Nanobody design against a Haladaptatus output domain

A lone tryptophan stands out in the site studied here, an otherwise largely acidic, mostly helical surface of a halobacterial output domain-containing protein from Haladaptatus. All structures were predicted, and every statement about binding was inferred from them without any measurement.

The target sequence was: MNNQSNMGKSERAICQFEGNDRPSETVLEAVATVEETEPWNLQPPLYGSLDPDALDSLLMSETPPEQVAFAYLGHDVTVGCDGHVIVE

The starting nanobody was: QVQLQESGGGLVQAGGSLRLSCAASGTIGSSTLMGWYRQAPGKERELVAGITGSGRTYYADSVKSRFTISRDNAKNTVYLQMNSLKPEDTAVYYCAAHDYGYSNKYYWGQGTQVTVSS

Folding the sequences together gives this model.
Amino acid sequence: MNNQSNMGKSERAICQFEGNDRPSETVLEAVATVEETEPWNLQPPLYGSLDPDALDSLLMSETPPEQVAFAYLGHDVTVGCDGHVIVE
Amino acid sequence: QVQLQESGGGLVQAGGSLRLSCAASGTIGSSTLMGWYRQAPGKERELVAGITGSGRTYYADSVKSRFTISRDNAKNTVYLQMNSLKPEDTAVYYCAAHDYGYSNKYYWGQGTQVTVSS
Repeated sequence: MNNQSNMGKSERAICQFEGNDRPSETVLEAVATVEETEPWNLQPPLYGSLDPDALDSLLMSETPPEQVAFAYLGHDVTVGCDGHVIVE
Repeated sequence: QVQLQESGGGLVQAGGSLRLSCAASGTIGSSTLMGWYRQAPGKERELVAGITGSGRTYYADSVKSRFTISRDNAKNTVYLQMNSLKPEDTAVYYCAAHDYGYSNKYYWGQGTQVTVSS
């Protein structure tokens, strides 16, 4: 139960990208799932839409943005600094 | 810019085992599939097993449960443990790196012969 509304302060955690995957790989896995294929079968490669190394560096930096949004393969992709990915 | 060096091939009786190794030089990006392809005489080269930067694995149906791919990041080396070998597994096995998130290029090793006798 989280009815701690009287605290007036929220816990702020430093956002770090979670898990074994880099952001770019996590994005490709999510898009591949929606496309019902394997990440290595996606065409064209992610690089044409967004540099995978740049995405990784940004989201794995000391002060990452909360999320990054971009278009890839006709999808609106959002990847958060906590590792979640939304593919619409 | 990636160079791959395979080892571990040879002649083995049906039912036997072999372990292939692939040492990579250079930097492997996270959106790169490291894997093994094989090509038998008169057939097209096929992906047998692959492992992503995160450690997710893929296996062709024909080798599932008999082959295991793994990676040692400290040595930048990928292994293919091949158990319960069959004559149908006879082929040249190639290590490959597929940078599917970048240029979509393949970098190939020179191949190692695996021969399974009955």

Numbering runs sequentially along each chain and follows no antibody scheme. At the start, the binder's Leu33, Thr52, Tyr58, His98 and Tyr100 gathered around that tryptophan, Trp40. CDR1 met the target near Ser24, CDR2 faced its Asp21, Glu25 and Glu29, and CDR3 reached across to its Tyr47 and Asp53. Each round mutated the working design, meaning the best so far, and was judged against it.

Round 1 combined R56M and Y100M. Arg56 in CDR2 had formed a salt bridge with target Glu29, while Tyr100 in CDR3 had rested on target Leu28, Pro39 and Trp40. The pair was predicted to diminish binding sharply. No reliable pose emerged, but methionine offers neither a charge nor a ring, and either loss could have mattered.

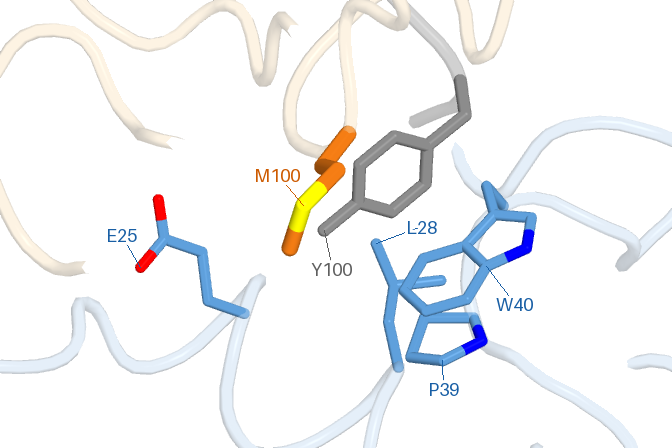
Y100M is shown with the old side chain in gray, the new one in orange, and target Glu25, Leu28, Pro39 and Trp40 in blue. Each close-up shows one of several predicted models, with close polar atoms joined by dashes; the description keeps to bonds found in a majority of the models.

Round 2 tried S30G and H98L. Ser30 had touched target Arg22 and hydrogen-bonded to Ser24 and Asp56, and His98 had leaned on target Trp40. The variant was inferior by the score. Its placement was uncertain, so lost hydrogen bonds and a poorer fit to the tryptophan were only candidate explanations.

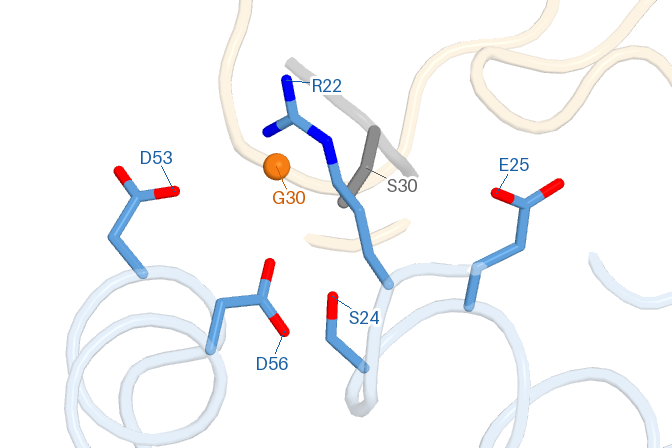
S30G is shown with target Arg22, Ser24 and Asp56.

Round 3 made R56K, at the bridge to target Glu29, and Y102L, where the tyrosine had covered target Pro52 and Asp53 and hydrogen-bonded to the latter. The modelled interface deteriorated. Lys56 paired with target Glu38 instead, Leu102 lay against target Tyr47 and Pro52, and binder Ser30 let go of target Arg22 and Ser24. Giving up the polar links to Glu29 and Asp53 may have cost more than the new contacts returned.

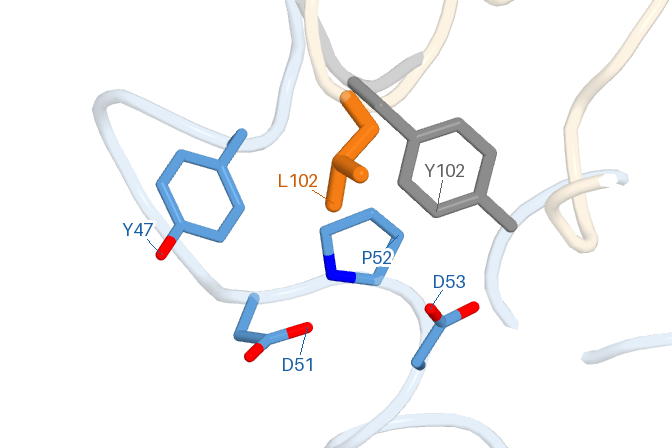
Y102L is shown with target Tyr47, Pro52 and Asp53.

Round 4 changed neighbours in CDR3 with Y100Q and G101I. Tyr100 had occupied the hydrophobic patch beside target Trp40, and Gly101 had hydrogen-bonded, backbone to backbone, with target Tyr47. The mutations were expected to reduce affinity. The complex could not be modelled with confidence, though glutamine may have been too polar for the patch, or isoleucine too bulky for so close an approach.

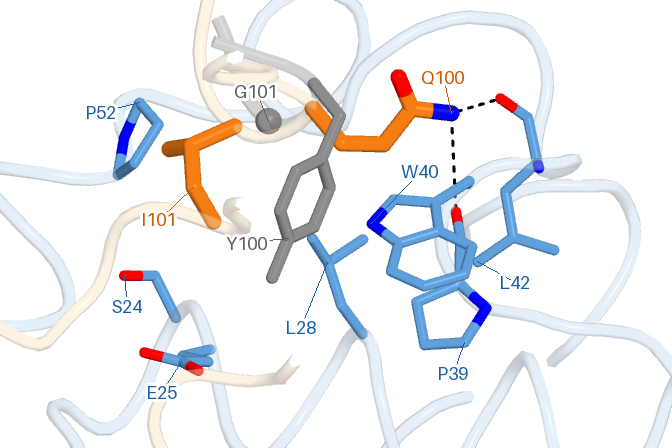
Y100Q and G101I are shown with target Leu28, Pro39, Trp40 and Pro52.

Round 5 paired S31N with Y100L, replacing a serine that hydrogen-bonded to target Ser24 and the ring that lay on target Leu28, Pro39 and Trp40. This was predicted to be very harmful. There was no dependable structure to inspect. If position 100 was responsible, hydrophobicity alone was not enough there.

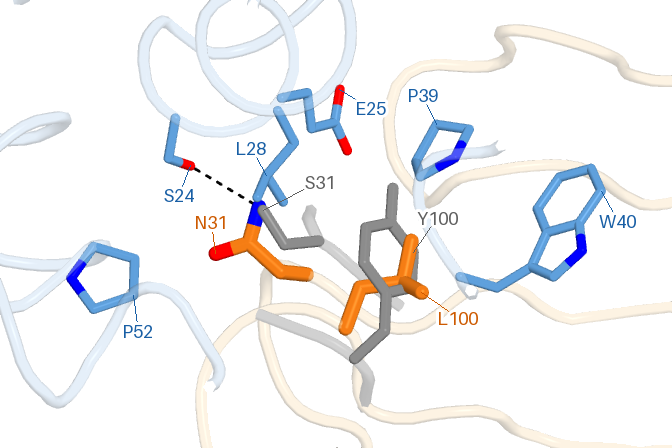
Y100L and S31N are shown with target Ser24, Leu28, Pro39 and Trp40.

Round 6 introduced L33I and Y102L. Leu33 had touched target Trp40, and Tyr102 target Pro52 and Asp53. The variant was far inferior by the score and found no convincing pose. Isoleucine branches nearer the backbone and might have fitted the tryptophan poorly, while leucine could not replace the tyrosine's hydrogen bond.

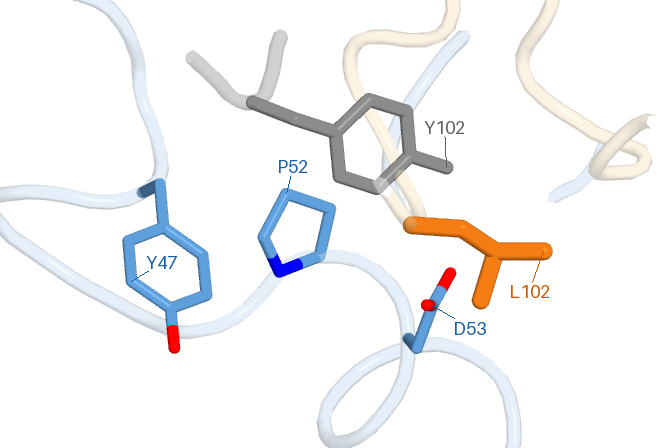
Y102L is laid onto the earlier design's pose, beside target Tyr47, Pro52 and Asp53.

Round 7 tested H98P alone, at the histidine lying against target Trp40. It was expected to reduce affinity greatly. The binding geometry was unresolved, but proline removes the imidazole and restricts the backbone, so it could have both cost the contact and distorted the base of CDR3.

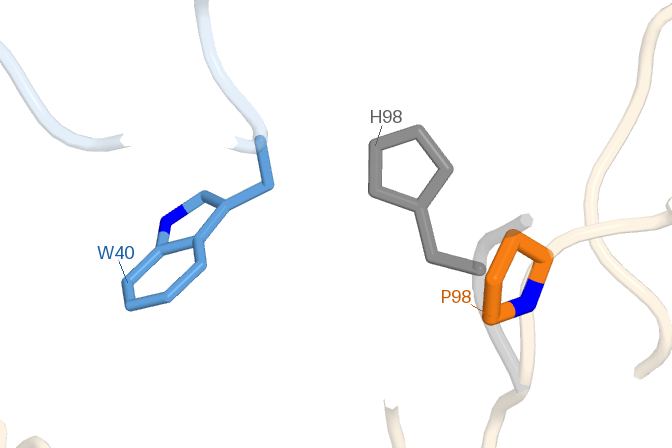
H98P is laid onto the earlier design's pose, beside target Trp40.

Round 8 replaced two neighbours of target Trp40 through L33W and H98M. Predicted binding diminished steeply, and no trustworthy pose remained. A second indole may have crowded the target's own, or methionine may have been a poor substitute for the flat histidine.

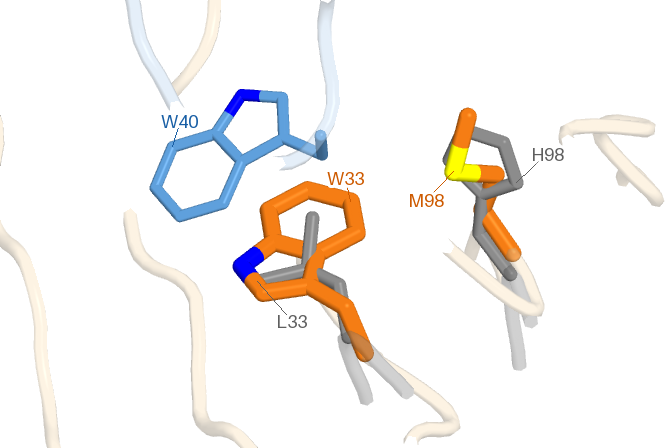
L33W and H98M are shown with target Trp40.

Round 9 brought T52W and Y102T. Thr52 had hydrogen-bonded to target Glu25 and touched Trp40, while Tyr102 had reached target Pro52 and Asp53. The combination was predicted to be harmful, leaving the starting sequence as the working design. With the pose in doubt, too much bulk at 52 and too little reach at 102 were both plausible.

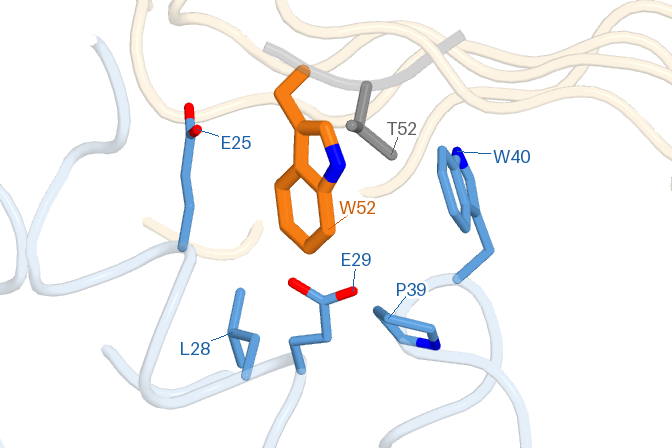
T52W is shown with target Glu25, Glu29 and Trp40.

Round 10 joined S31N to S103M. Ser31 had hydrogen-bonded to target Ser24, whereas Ser103 in CDR3 had no lasting partner. The pair was predicted to boost binding strongly and entered the working design. Asn31 kept the hydrogen bond and also reached target Leu28. Met103 only grazed target Pro45, but binder Asn104 settled against that proline, while binder Ser30 largely withdrew from target Arg22, Ser24 and Asp56. The added packing may explain the gain, though neither mutation was tested alone. In hindsight, Y100L looked the likelier culprit in round 5.

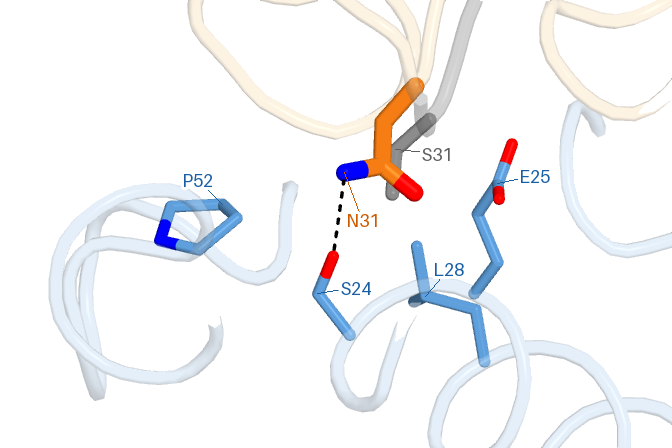
S31N is shown with target Ser24, Glu25 and Leu28.

Round 11 applied S54D and G101Q. Ser54 by then rested against target Asp21, and Gly101 still held the backbone of target Tyr47. The modelled interface deteriorated badly. Gln101 bonded to the backbones of target Leu46 and Tyr47, hydrogen-bonded to Glu25 and touched Leu28 and Pro52, and binder Tyr102 gained hydrogen bonds too. However, Asp54 put a negative charge next to target Asp21, and the packing recently gained by binder Asn31 and Asn104 disappeared. Repulsion, displacement or both probably outweighed the additions.

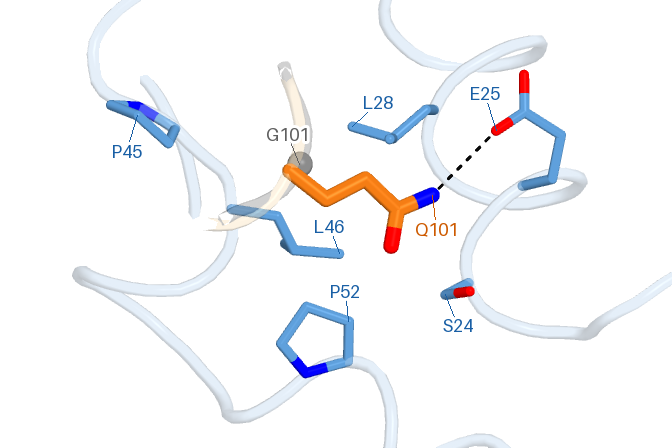
G101Q is shown with target Glu25, Leu28, Leu46 and Pro52.

Round 12 used R56A and Y100F, changing the arginine paired with target Glu29 and the tyrosine on target Leu28, Pro39 and Trp40. Affinity was expected to fall substantially, and the binder could not be placed reliably. Since phenylalanine keeps the ring, the missing salt bridge was a natural suspect, but the tyrosine hydroxyl may have mattered as well.

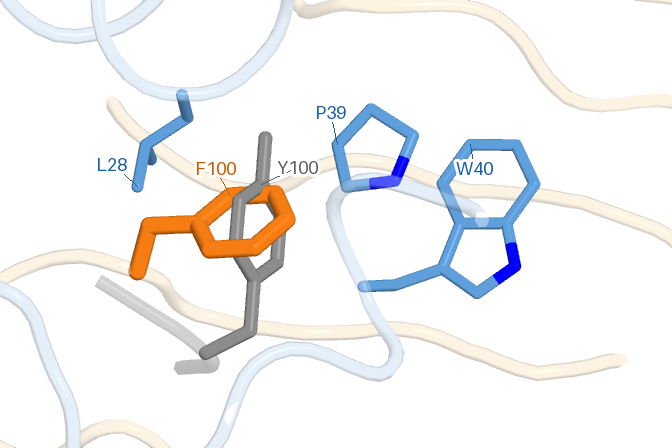
Y100F is shown with target Leu28, Pro39 and Trp40.

Round 13 introduced S30R and Y102R. Ser30 had been only brushing target Arg22, Ser24, Glu25 and Asp56, while Tyr102 still lay on target Pro52 and bonded to Asp53. The variant was superior by the score, and both mutations were kept. Arg102 lay along target Tyr47 and formed salt bridges with Asp51 and Asp53. Binder Gly101 added a backbone bond to target Leu46, and binder Arg56 reached target Pro39. Arg30 pressed against target Arg22 despite their like charges, so matching the aspartates seemed the likelier source of the gain, although the mutations were never separated.

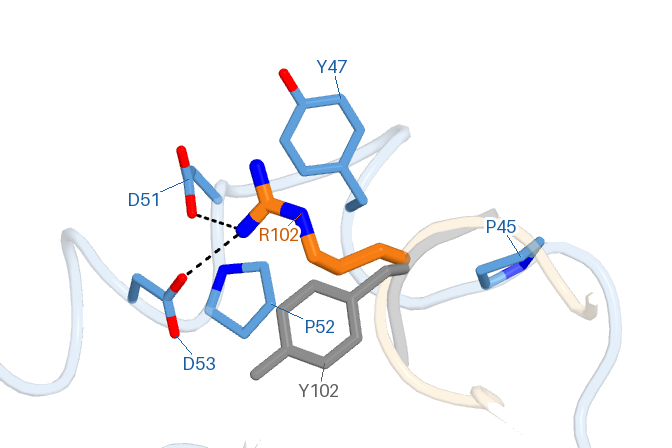
Y102R is shown with target Tyr47, Asp51 and Asp53.

Round 14 made the single mutation T52P, at a threonine whose remaining contact was target Trp40. The modelled interface improved, and the proline joined the working design. Pro52 stayed on the tryptophan, the binder's framework Leu47 now touched it too, and binder Tyr58 met target Glu38. In exchange, binder Ser54 left target Asp21, and binder Arg56 left target Pro39 and Trp40. A compact, rigid ring may have shaped CDR2 better around the indole, at little cost because the threonine's hydrogen bond had already gone.

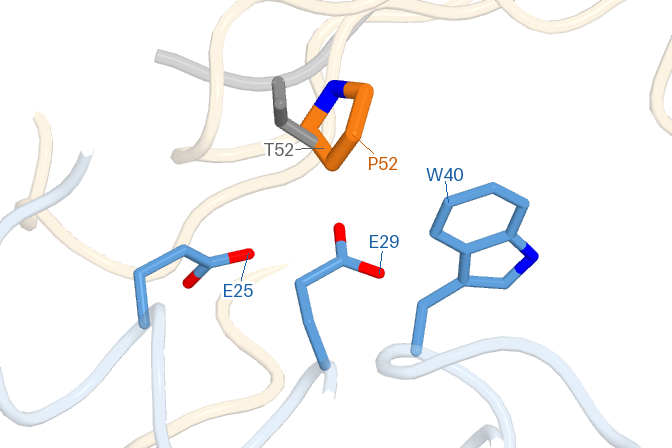
T52P is shown with target Glu25, Glu29 and Trp40.

Round 15 combined Y58T and R102L. Tyr58 had contacted target Glu38 and Trp40, and Arg102 target Tyr47, Asp51 and Asp53. The change was predicted to be severely harmful. No credible pose was obtained, but a shorter side chain beside the tryptophan and an uncharged one beside the aspartates could each have contributed.

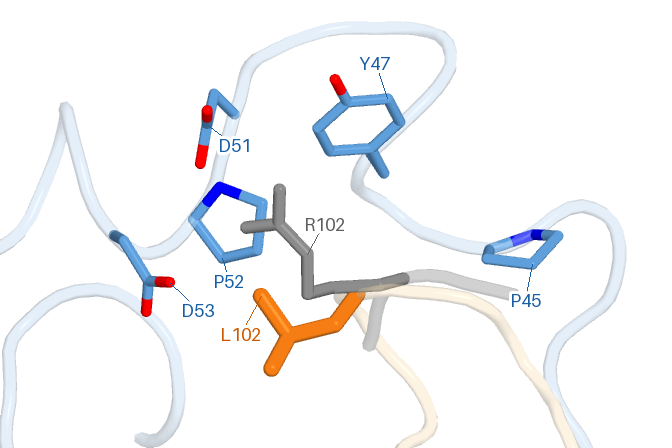
R102L is laid onto the earlier design's pose, beside target Tyr47, Asp51 and Asp53.

Round 16 tested G101P, at the glycine bonded to the backbones of target Leu46 and Tyr47. It was predicted to diminish binding markedly and was not kept. Pro101 preserved those bonds and touched target Leu28 and Pro52, and binder Asn104 gained packing against target Gln43 and Pro45. Binder Asn31, however, lost its hold on target Ser24 and Leu28. The contacts alone hardly explained so large a drop, but as in round 11, a side chain at 101 may have displaced Asn31 or strained the loop.

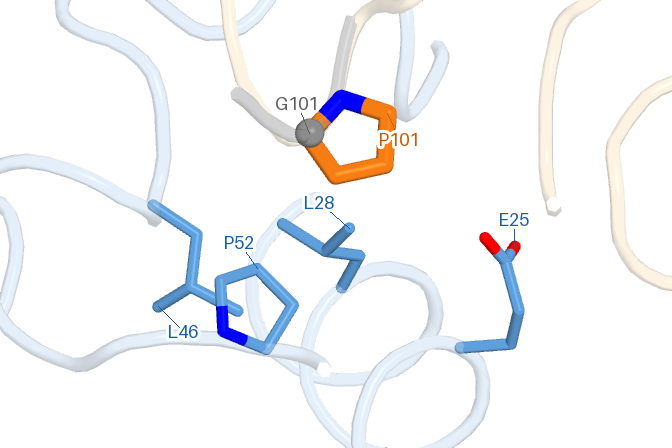
G101P is shown with target Leu28, Leu46 and Pro52.

The best design was therefore that of round 14, carrying S30R, S31N, T52P, Y102R and S103M. It was far superior to the start by the score, and its interface was predicted with confidence.

Its sequence was: QVQLQESGGGLVQAGGSLRLSCAASGTIGRNTLMGWYRQAPGKERELVAGIPGSGRTYYADSVKSRFTISRDNAKNTVYLQMNSLKPEDTAVYYCAAHDYGRMNKYYWGQGTQVTVSS

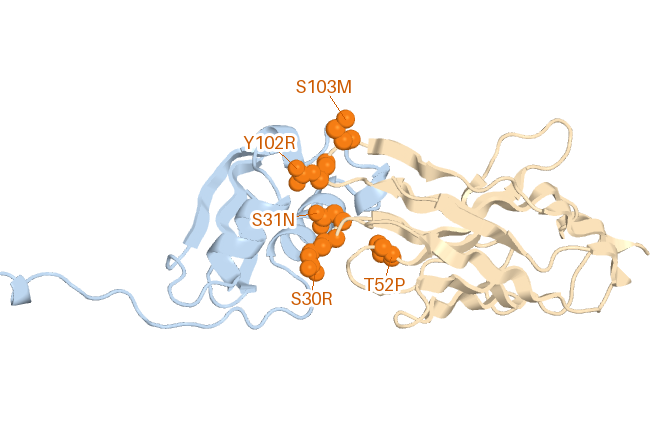
The final complex is shown with the target in pale blue, the binder in pale orange, and the side chains that differ from the start as orange spheres.

The predictions favored a binder that enclosed target Trp40 with closely fitting nonpolar and ring side chains, here Leu33, Leu47, Pro52, Tyr58, His98 and Tyr100. Tyr100 also covered target Leu28 and Pro39 and, in the final model, hydrogen-bonded to Glu25. Around that core they favored positive charges facing acids, with binder Arg56 at target Glu29 and Glu38 and binder Arg102 at target Asp51 and Asp53. Neutral polar groups filled in, with binder Asn31 bonding to target Ser24 and Glu25 and binder Ser54 to target Glu29, while glycine at 101 let CDR3 meet the backbone of target Leu46 and Tyr47. The case for binder Arg30 and Met103 was weaker, since each arrived with another mutation.

The clearest things to avoid were prolines at binder positions 98 and 101, even though proline was predicted to help at 52. On the less direct evidence of paired mutations, the predictions also disfavored replacing Tyr100 or Arg56, shortening Tyr58, adding bulk at 33, 52 or 101, putting leucine at 102, and placing an acid next to target Asp21.